# Fitting an antibody to a HEPN AbiU2-like domain

A glycine sits just past the end of a helix in our target, a HEPN AbiU2-like domain-containing protein from Alteromonadales. With no side chain, it lets a partner come right up to the backbone. Around it lie serines, charged residues and the leucines of a neighboring helix, and this was the surface our antibody Fv faced.

Target sequence: MNHNTMTLIGIQQIILDECLRALFYTRKYQTLDKTDFNKTCNACFTKTLIIQWCQIFGSRKEQVHWSKLQLPTGYPKFGQEIILSSNGLSAAEWKSYHNKMTTIRNKFFAHFDLDQLRGNIPCFEPALSVLLAYRQYLIDIIEHSNKQGQMVNRNFFDNDVLIEKIKEELAW

Starting Fv: VH: QVQLVQSGAEVKKPGASVKVSCKASGYNFEVFLMHWVRQAPGQGLEYMGWIKPLNGKANYAQKFQGRVTMTRDTSISTVYMEVRRLRSDDTAVYYCATQSPTYMVWGQGTLVTVSS VL: DIVMTQSPSSLSASVGDRVTITCRASQNIETNLHWYQHEPGKAPKLLIYAASNLAGGVTSRFSGSGSGTDFTLTISTLQPEDFATYYCLQSYSSISTFGGGTKVDIK

Here is the predicted structure of the unmutated complex.
Amino acid sequence: MNHNTMTLIGIQQIILDECLRALFYTRKYQTLDKTDFNKTCNACFTKTLIIQWCQIFGSRKEQVHWSKLQLPTGYPKFGQEIILSSNGLSAAEWKSYHNKMTTIRNKFFAHFDLDQLRGNIPCFEPALSVLLAYRQYLIDIIEHSNKQGQMVNRNFFDNDVLIEKIKEELAW
Amino acid sequence: QVQLVQSGAEVKKPGASVKVSCKASGYNFEVFLMHWVRQAPGQGLEYMGWIKPLNGKANYAQKFQGRVTMTRDTSISTVYMEVRRLRSDDTAVYYCATQSPTYMVWGQGTLVTVSS
Amino acid sequence: DIVMTQSPSSLSASVGDRVTITCRASQNIETNLHWYQHEPGKAPKLLIYAASNLAGGVTSRFSGSGSGTDFTLTISTLQPEDFATYYCLQSYSSISTFGGGTKVDIK
């Protein structure tokens, strides 16, 4: 892999891990008392989750979108088939879900309050599934490159290890 | 090395239940759907449904709705598929399969024979 | 449910022949169609995914084409190991469906 591709992977890894944290934090804050502090935290993590998810999986014009990753011949490919195989949605359901996520992200750029979107926030289970599938894909291509003797440099936790670390953070 | 290893062949009587296991190794079990497919003798491949190991949610083809239950145990990277109220036309080889960014893997198949 | 209609249901061919198998979907499935090879006593083998992409470790004698409703699997030069049953599978809906299969026999 070339330097520009490795730089893109590094940026995507940071965004994916922050997005995963924000997702699990929203789950935790949904179980807490609805104080102003807790509602504010949940709104921040929900915004972070949607914005960062859309940086990777939203519009193809995003600078760090998954489709921007360029790999040599012989490397594993990521695409819609893998997305659908991770989330269980039909192609039509995925397109609808994707449009909902990007529409809400666009409203955040227009400085809409999360409260104004109440009732229109989608379930995040499909977003989590796609996130983990792409995160695993990045692990796999790093391992492929390391088998070729080319790349050594990522302390990128396996999905289950990172999830356990996030859950430990939430145990207070 | 990615592998799916299924439980051994079973012989059952009509009205009984069967539970087939599929143990995954060599990949991130929780990330990708696990599919179940069967083939009755002399017949084509028949899609049964999938389970999402991440949260245990499953979806079944219409024909199997109400008779088939899929579960998982993430601590041992294993999926289970149970068919209840077995009939003779449930005699088939049952396969688990998964698709991921780097590989496509099938289990070896489990023959379930339903006879009186 | 999306119905997948394969043609022919069977064919006889000789080693070296070019073989063409078709699959028609009951609705537009874009490129969400896959081709499998199945030999009795073995697990199915993925040949082509997403209409036209060759699966890893599969010989370039196999090729796929099509989009929407009409799809084709082609074996350019039939070999002895290619005598098997071939299935298309749609993954467009949450519940996939197989075509009826095409058995390729020795002529």

Every structure and effect on binding here is a computational prediction, not a measurement. Numbering runs sequentially along each chain. Antibody residues are marked heavy or light, and unmarked residues belong to the target.

At the start, heavy Leu33 and heavy Trp50 rested against that glycine, Gly88, and heavy Leu33 shared a backbone hydrogen bond with Ser85. Heavy Val31 and heavy Leu54 met the neighboring helix around Leu132, while light Tyr92 bonded backbone to backbone with Ala91. Each mutant was built on the best design so far, called the template, and compared with it.

## Mutant 1

For this binder, heavy V31Y + heavy S100P was predicted to help binding. Heavy Tyr31 kept the valine's contacts with Leu132 and Ala133, reached Gln136 and hydrogen-bonded to Asn159. Heavy Pro100 only grazed Ile82, as the serine had, and elsewhere light Glu30 gained a salt bridge to Lys95.

The tyrosine's reach may have helped, or proline may have stiffened CDR-H3. Both mutations entered the template.

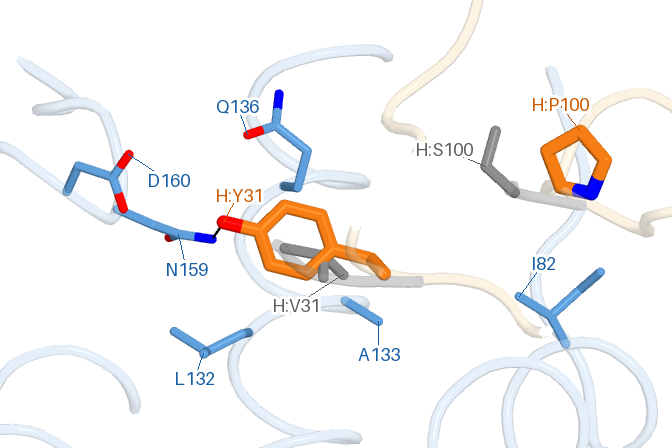
Heavy V31Y + heavy S100P, with old side chains in gray, new ones in orange, and target residues including Ile82, Gln136 and Asn159 in blue. Only one of the repeated predictions is pictured each time, with dashes for its possible hydrogen bonds; the text goes by what most predictions agree on, which may be fewer bonds.

## Mutant 2

Relative to the template, heavy N55K + heavy P100M + light E30Q was expected to bind far worse. Neutral light Gln30 gave up the salt bridge to Lys95, heavy Met100 lost the proline's faint touch on Ile82, and heavy Lys55 stayed at the fringe of Glu125. The antibody also shifted, losing packing against Gln136. The missing charge and a looser CDR-H3 are both plausible causes.

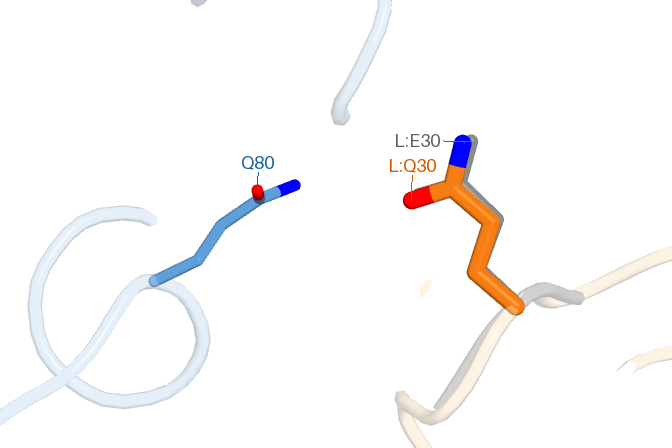
Light E30Q beside target Gln80, with the old binder laid onto the new pose.

## Mutant 3

Heavy F32Y + light N32H + light S93A strengthened the predicted association with the target. Light His32 settled against Ala91, which the asparagine had only brushed. Heavy Tyr32 retained the phenylalanine's contacts with Ile82, Ser85, Ser86 and Ala133, and light Ala93 remained marginal to Ser90.

The histidine ring's broader packing surface may explain the gain, though it was not tested alone. All three mutations were carried forward.

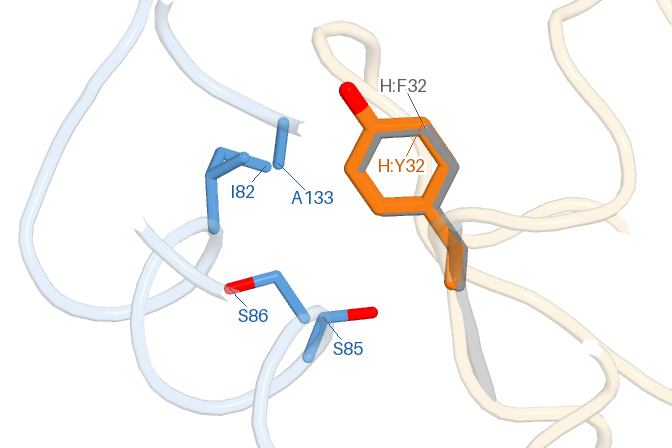
Heavy F32Y among target Ile82, Ser85, Ser86 and Ala133.

## Mutant 4

When heavy Y31Q + heavy P100D + heavy P101D + light S94T was modeled, the complex was severely destabilized, and no reliable arrangement emerged. In the template, heavy Pro101 lay against Ile82 and Tyr137, and heavy Tyr31 covered the Leu132 patch. Adjacent aspartates might have loosened CDR-H3 while bringing charge to a nonpolar surface, but their effect cannot be separated from the rest.

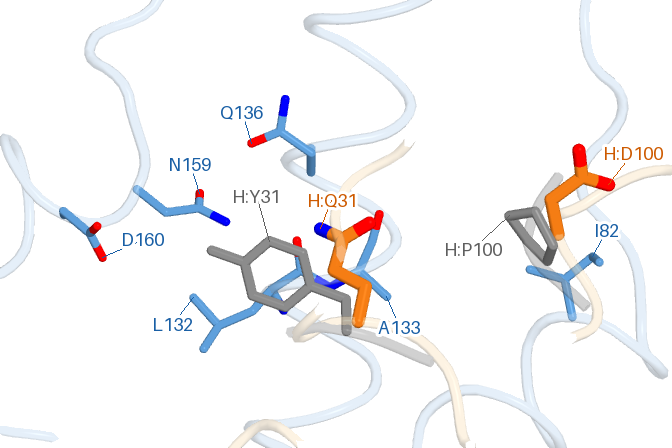
Heavy Y31Q + heavy P100D laid onto the template's pose, near target Ile82, Leu132 and Asn159.

## Mutant 5

In silico, the affinity of heavy Y31V + light H32S + light S91N fell far below the template's. Heavy Val31 still met Leu132 and Gln136 but lost Ala133 and Asn159. Small light Ser32 gave up the histidine's packing against Ala91. Light Asn91 gained a hydrogen bond to Glu81, a reminder that a new polar contact need not mean a better interface.

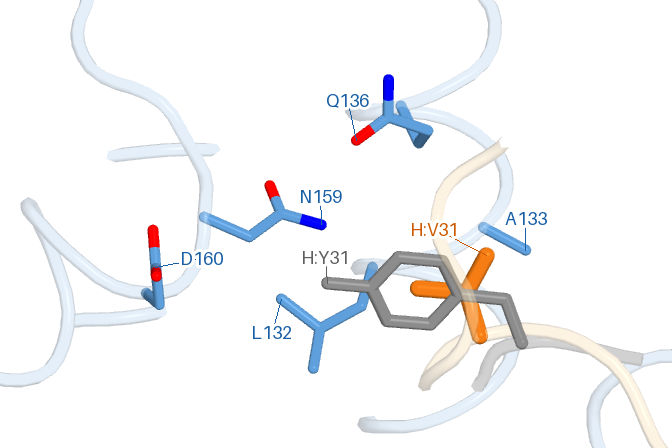
Heavy Y31V with target Leu132, Gln136 and Asn159.

## Mutant 6

For this binder, heavy Y31V + heavy A58T was predicted to be roughly binding-neutral, so the template stayed. Heavy Val31 held Leu132 and Ala133 but lost Gln136 and Asn159, while heavy Asn28 picked up a hydrogen bond to Gln136. Heavy position 58 had no lasting target contact either way.

The tyrosine therefore looked dispensable, which points to the light-chain mutations as the likelier trouble in mutant 5.

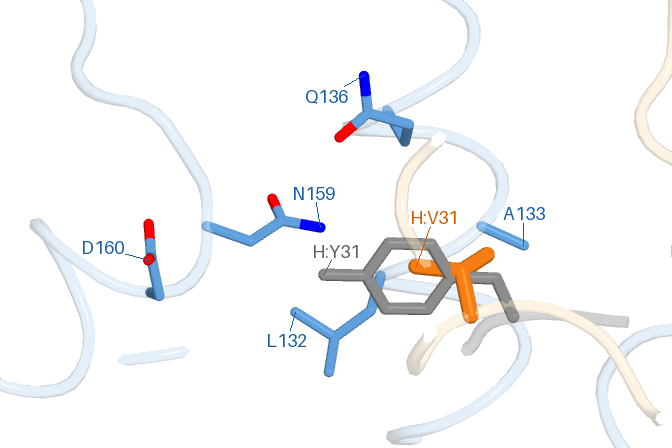
Heavy Y31V with target Leu132, Ala133 and Asn159.

## Mutant 7

Relative to the template, heavy L33F + heavy P101D + light Y92R was expected to bind much more weakly, and the antibody could not be placed with confidence. The replaced residues had all been engaged: heavy Leu33 with Ser85 and Gly88, heavy Pro101 with Ile82 and Tyr137, and light Tyr92 with Ser90 through Ala92. Crowding near the glycine or poorly placed charges could be responsible.

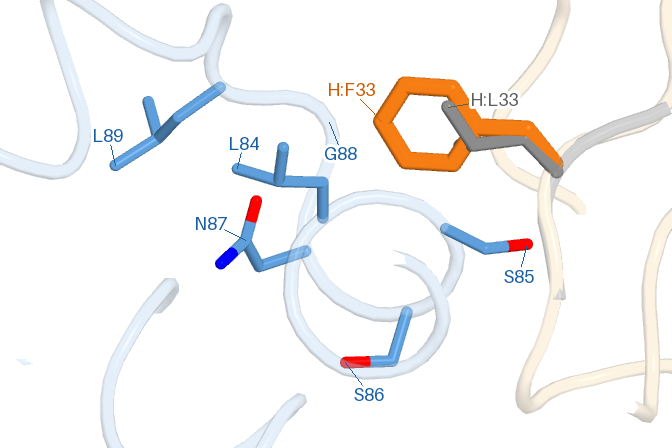
Heavy L33F laid onto the template's pose, beside target Ser85, Ser86 and Gly88.

## Mutant 8

Heavy Y31V + heavy Q99G + heavy Y103I + light A55Q strengthened the modeled association. Heavy Val31 retained Ala133 and Gln136, while heavy Gly99 surrendered the glutamine's contacts with Ile82 and Ser85. Neither heavy position 103 nor light position 55 steadily touched the target, before or after.

Elsewhere, heavy Leu33 gained Ser86, heavy Leu54 gained Leu128 and heavy Asn28 bonded to Gln136, though heavy Lys52 let go of Asn87. The loops may have settled more comfortably, but the contacts do not clearly explain the gain. This became the template.

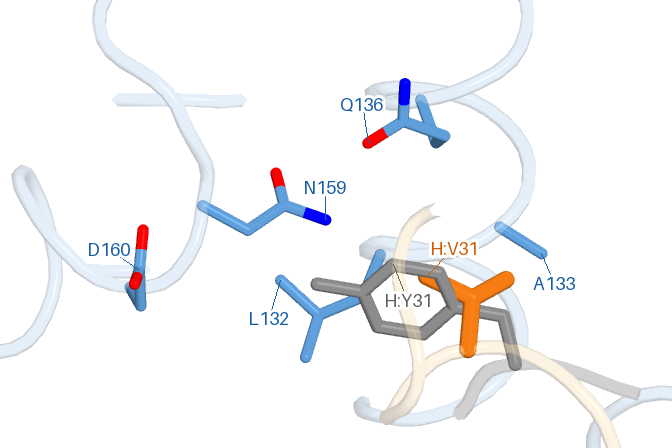
Heavy Y31V with target Ala133, Gln136 and Asn159.

## Mutant 9

When heavy L33A + light Y92N + light S94R was modeled, the complex was destabilized. Heavy Ala33 and light Asn92 preserved their backbone hydrogen bonds but lost their packing, around Gly88 and Ala91 respectively. Light Arg94 traded a hydrogen bond to Gly88 for a salt bridge with Glu93. Backbone bonds apparently worked best with side-chain packing around them.

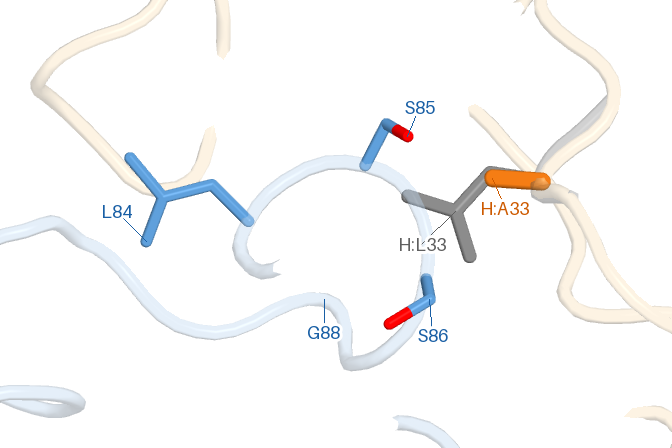
Heavy L33A beside target Ser85, Ser86 and Gly88.

## Mutant 10

The computed affinity of heavy L33S + heavy P101T + light E30V + light Y92F declined sharply, leaving no trustworthy structure to inspect. Serine offers less packing surface than heavy Leu33, and valine cannot reproduce light Glu30's salt bridge to Lys95. Either could have hurt, as could changing the residues whose backbones had bonded to Ser85 and Ala91.

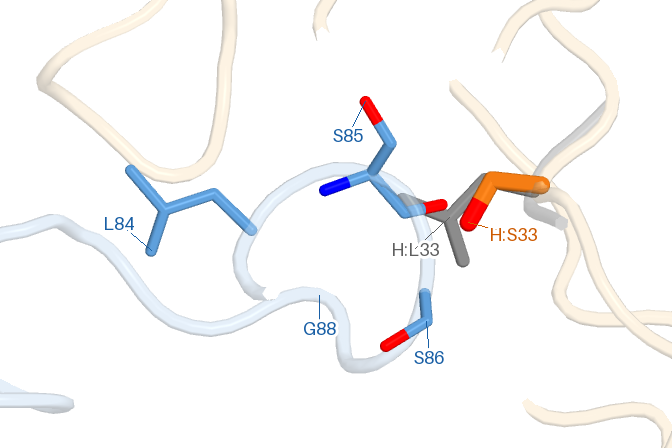
Heavy L33S laid onto the template's pose, near target Ser85, Ser86 and Gly88.

## Mutant 11

For this binder, heavy L33S + heavy L54Y + light S94A was predicted to hinder binding greatly. Heavy Ser33 added a hydrogen bond to the Ser85 backbone but lost the leucine's packing. Heavy Tyr54 left Leu128 and Leu132 for Glu125 and Ser129, and light Ala94 dropped the bond to Gly88. The new polar contacts seemed poor compensation for what the two leucines had covered.

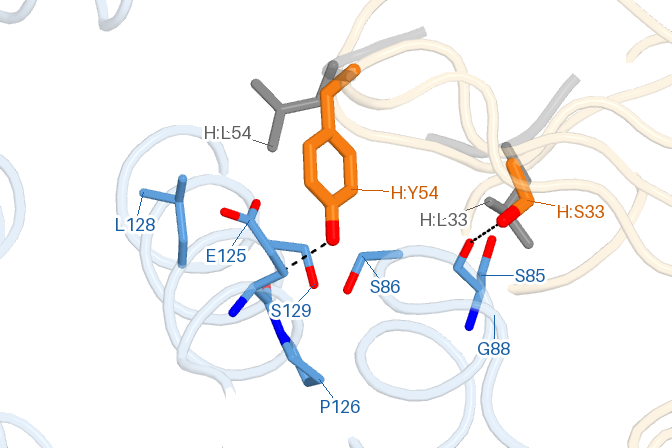
Heavy L33S + heavy L54Y with target Ser85, Gly88, Glu125 and Ser129.

## Mutant 12

Relative to the template, heavy V31G + heavy L33I + light H34D + light S91N was expected to bind far worse, and its position on the target was uncertain. Glycine removed the heavy-chain valine that had met Ala133 and Gln136. Heavy Ile33 branches closer to the backbone than leucine and might fit poorly at Ser85, while light Asp34 could repel nearby Glu81.

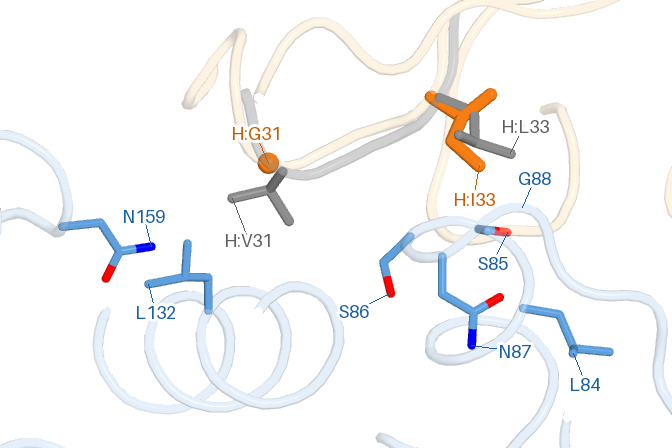
Heavy L33I + heavy V31G laid onto the template's pose, with target Ser85, Gly88 and Leu132.

## Mutant 13

Heavy L33Y + heavy W50P + light T31D + light S94G greatly weakened the predicted association, with no dependable binding geometry. Heavy Leu33, heavy Trp50 and light Ser94 had all contacted Gly88, so replacing them together probably dismantled its cradle. Light Asp31 may also have brought an unwelcome negative charge near Glu81.

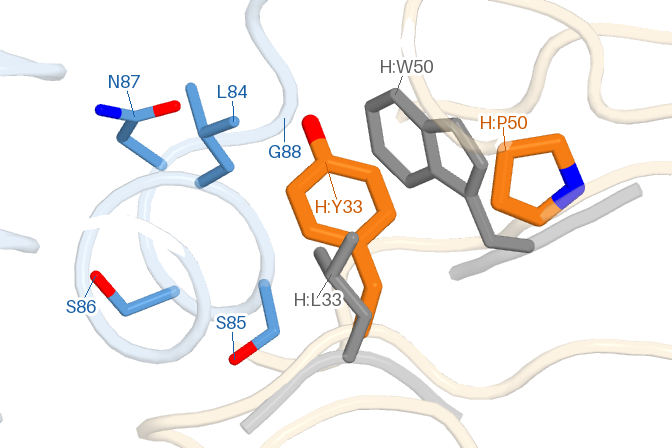
Heavy L33Y + heavy W50P with target Ser85, Asn87 and Gly88.

## Mutant 14

When heavy K52L + heavy L54F + light S91F + light S94R was modeled, the complex's stability was essentially unaffected. Heavy Phe54 kept Leu128 and Leu132 and added Ile163. Light Phe91 reached Leu84 and Ser85, and light Arg94 paired with Glu93.

In exchange, heavy Leu52 lost the lysine's hydrogen bond to Ser129, the bond to Gly88 disappeared, and heavy-chain contacts with Ser85 and Ser86 thinned. Gains and losses apparently canceled, and the template stayed.

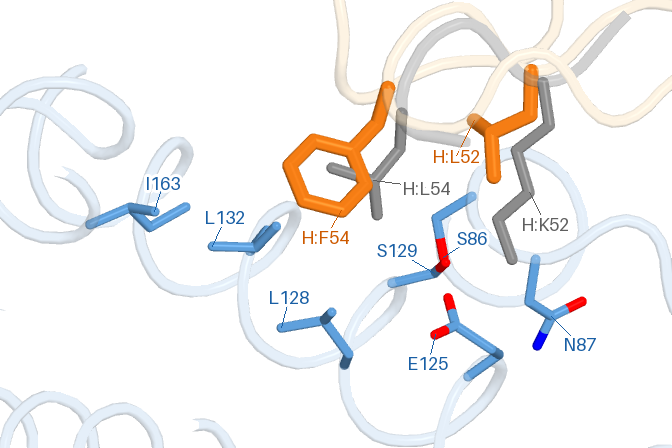
Heavy L54F + heavy K52L with target Leu128, Ser129, Leu132 and Ile163.

## Mutant 15

In silico, the affinity of heavy V31T + heavy P101Q + light A93T + light S94A was on par with the template's. Heavy Thr31, shaped much like valine, kept Ala133 and Gln136. Heavy Gln101 met Ile82 and bonded to the Lys77 backbone, while heavy Pro100 took over the bond to Ser85. Light Thr93 stayed peripheral, and light Ala94 lost the Gly88 hydrogen bond, suggesting that bond was expendable. None of these mutations was kept.

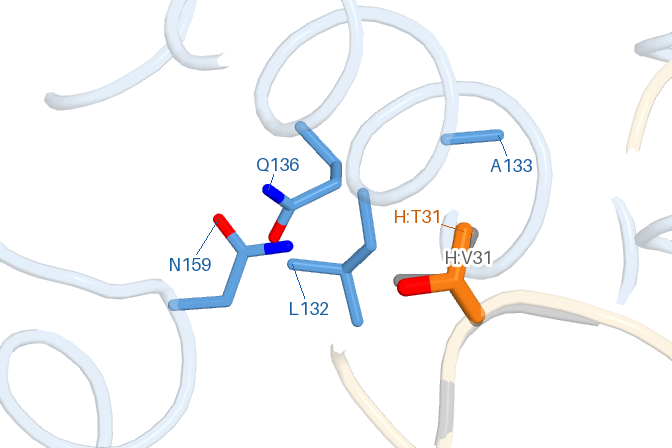
Heavy V31T with target Leu132, Ala133 and Gln136.

## Mutant 16

For this binder, heavy L33F + heavy T102Y + light T31K was predicted to hinder binding severely, and no convincing complex formed. The replaced threonines had only skimmed Ser85 and Glu81, whereas heavy Leu33 had nestled against Ser85, Ser86 and Gly88. A rigid ring there is a natural suspect, although heavy Tyr102 added bulk too.

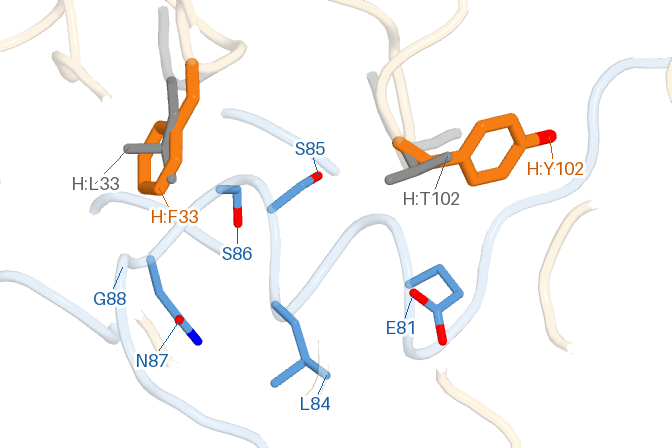
Heavy L33F + heavy T102Y laid onto the template's pose, near target Glu81, Ser85 and Gly88.

## Mutant 17

Relative to the template, heavy L33Y + heavy L54F was expected to bind far worse, and its placement was unresolved. Heavy Phe54 had been tolerated against Leu128 and Leu132 in mutant 14, albeit with different neighbors. That makes heavy Tyr33 the likelier cause, perhaps because its ring blocked the close backbone approach to Ser85.

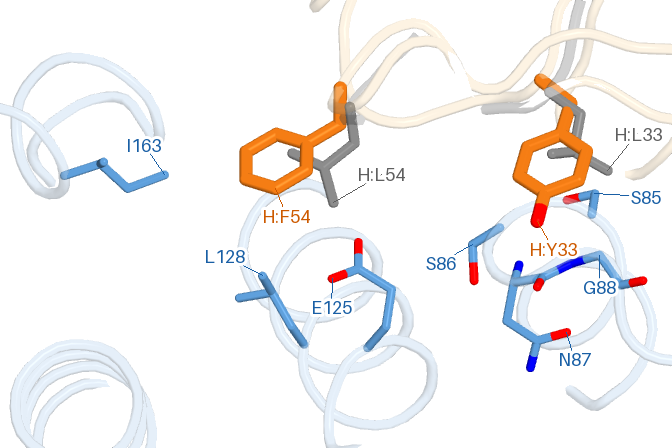
Heavy L33Y + heavy L54F with target Ser85, Gly88, Leu128 and Ile163.

## What this target wants

The best design was mutant 8, with a confidently modeled interface and far better predicted binding than the start. Its net mutations were heavy F32Y + heavy Q99G + heavy S100P + heavy Y103I + light N32H + light A55Q + light S93A.

Final Fv: VH: QVQLVQSGAEVKKPGASVKVSCKASGYNFEVYLMHWVRQAPGQGLEYMGWIKPLNGKANYAQKFQGRVTMTRDTSISTVYMEVRRLRSDDTAVYYCATGPPTIMVWGQGTLVTVSS VL: DIVMTQSPSSLSASVGDRVTITCRASQNIETHLHWYQHEPGKAPKLLIYAASNLQGGVTSRFSGSGSGTDFTLTISTLQPEDFATYYCLQSYASISTFGGGTKVDIK

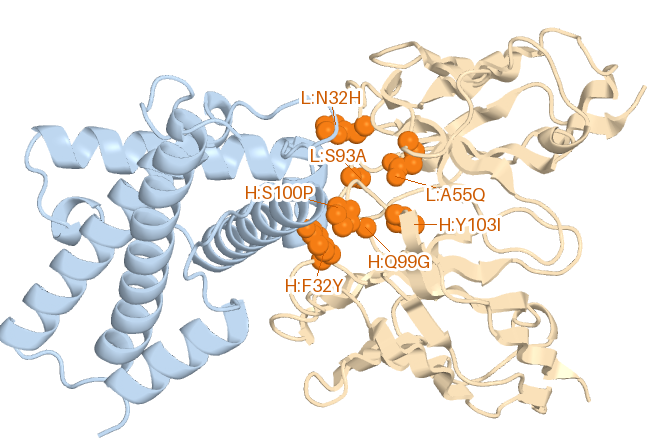
The final complex, with the target in pale blue, the binder in pale orange and side chains that differ from the start as orange spheres.

Above all, the predictions favored leucine at heavy 33, bonded through its backbone to Ser85 and sharing Gly88 with heavy Trp50. Every mutant with a smaller, aromatic or differently branched residue there fared worse, although each carried other mutations too.

On the neighboring helix, they favored a nonpolar side chain at heavy 54, leucine or possibly phenylalanine, against Leu128 and Leu132. A compact valine or threonine sufficed at heavy 31, near heavy Asn28's bond to Gln136. The best design also set heavy Tyr32 against Ser85 and heavy Pro100 against Ile82.

In the light chain, the favored arrangement had a negative charge at light 30 facing Lys95, histidine at light 32 spanning Gln80, Glu81 and Ala91, and light Tyr92 both packed and backbone-bonded to Ala91. Light 94 and heavy 52 appeared more forgiving.

The predictions argued against combinations that put aspartate at heavy 100 or 101, placed asparagine at light 91, removed the charge at light 30, or traded snug packing for an extra hydrogen bond.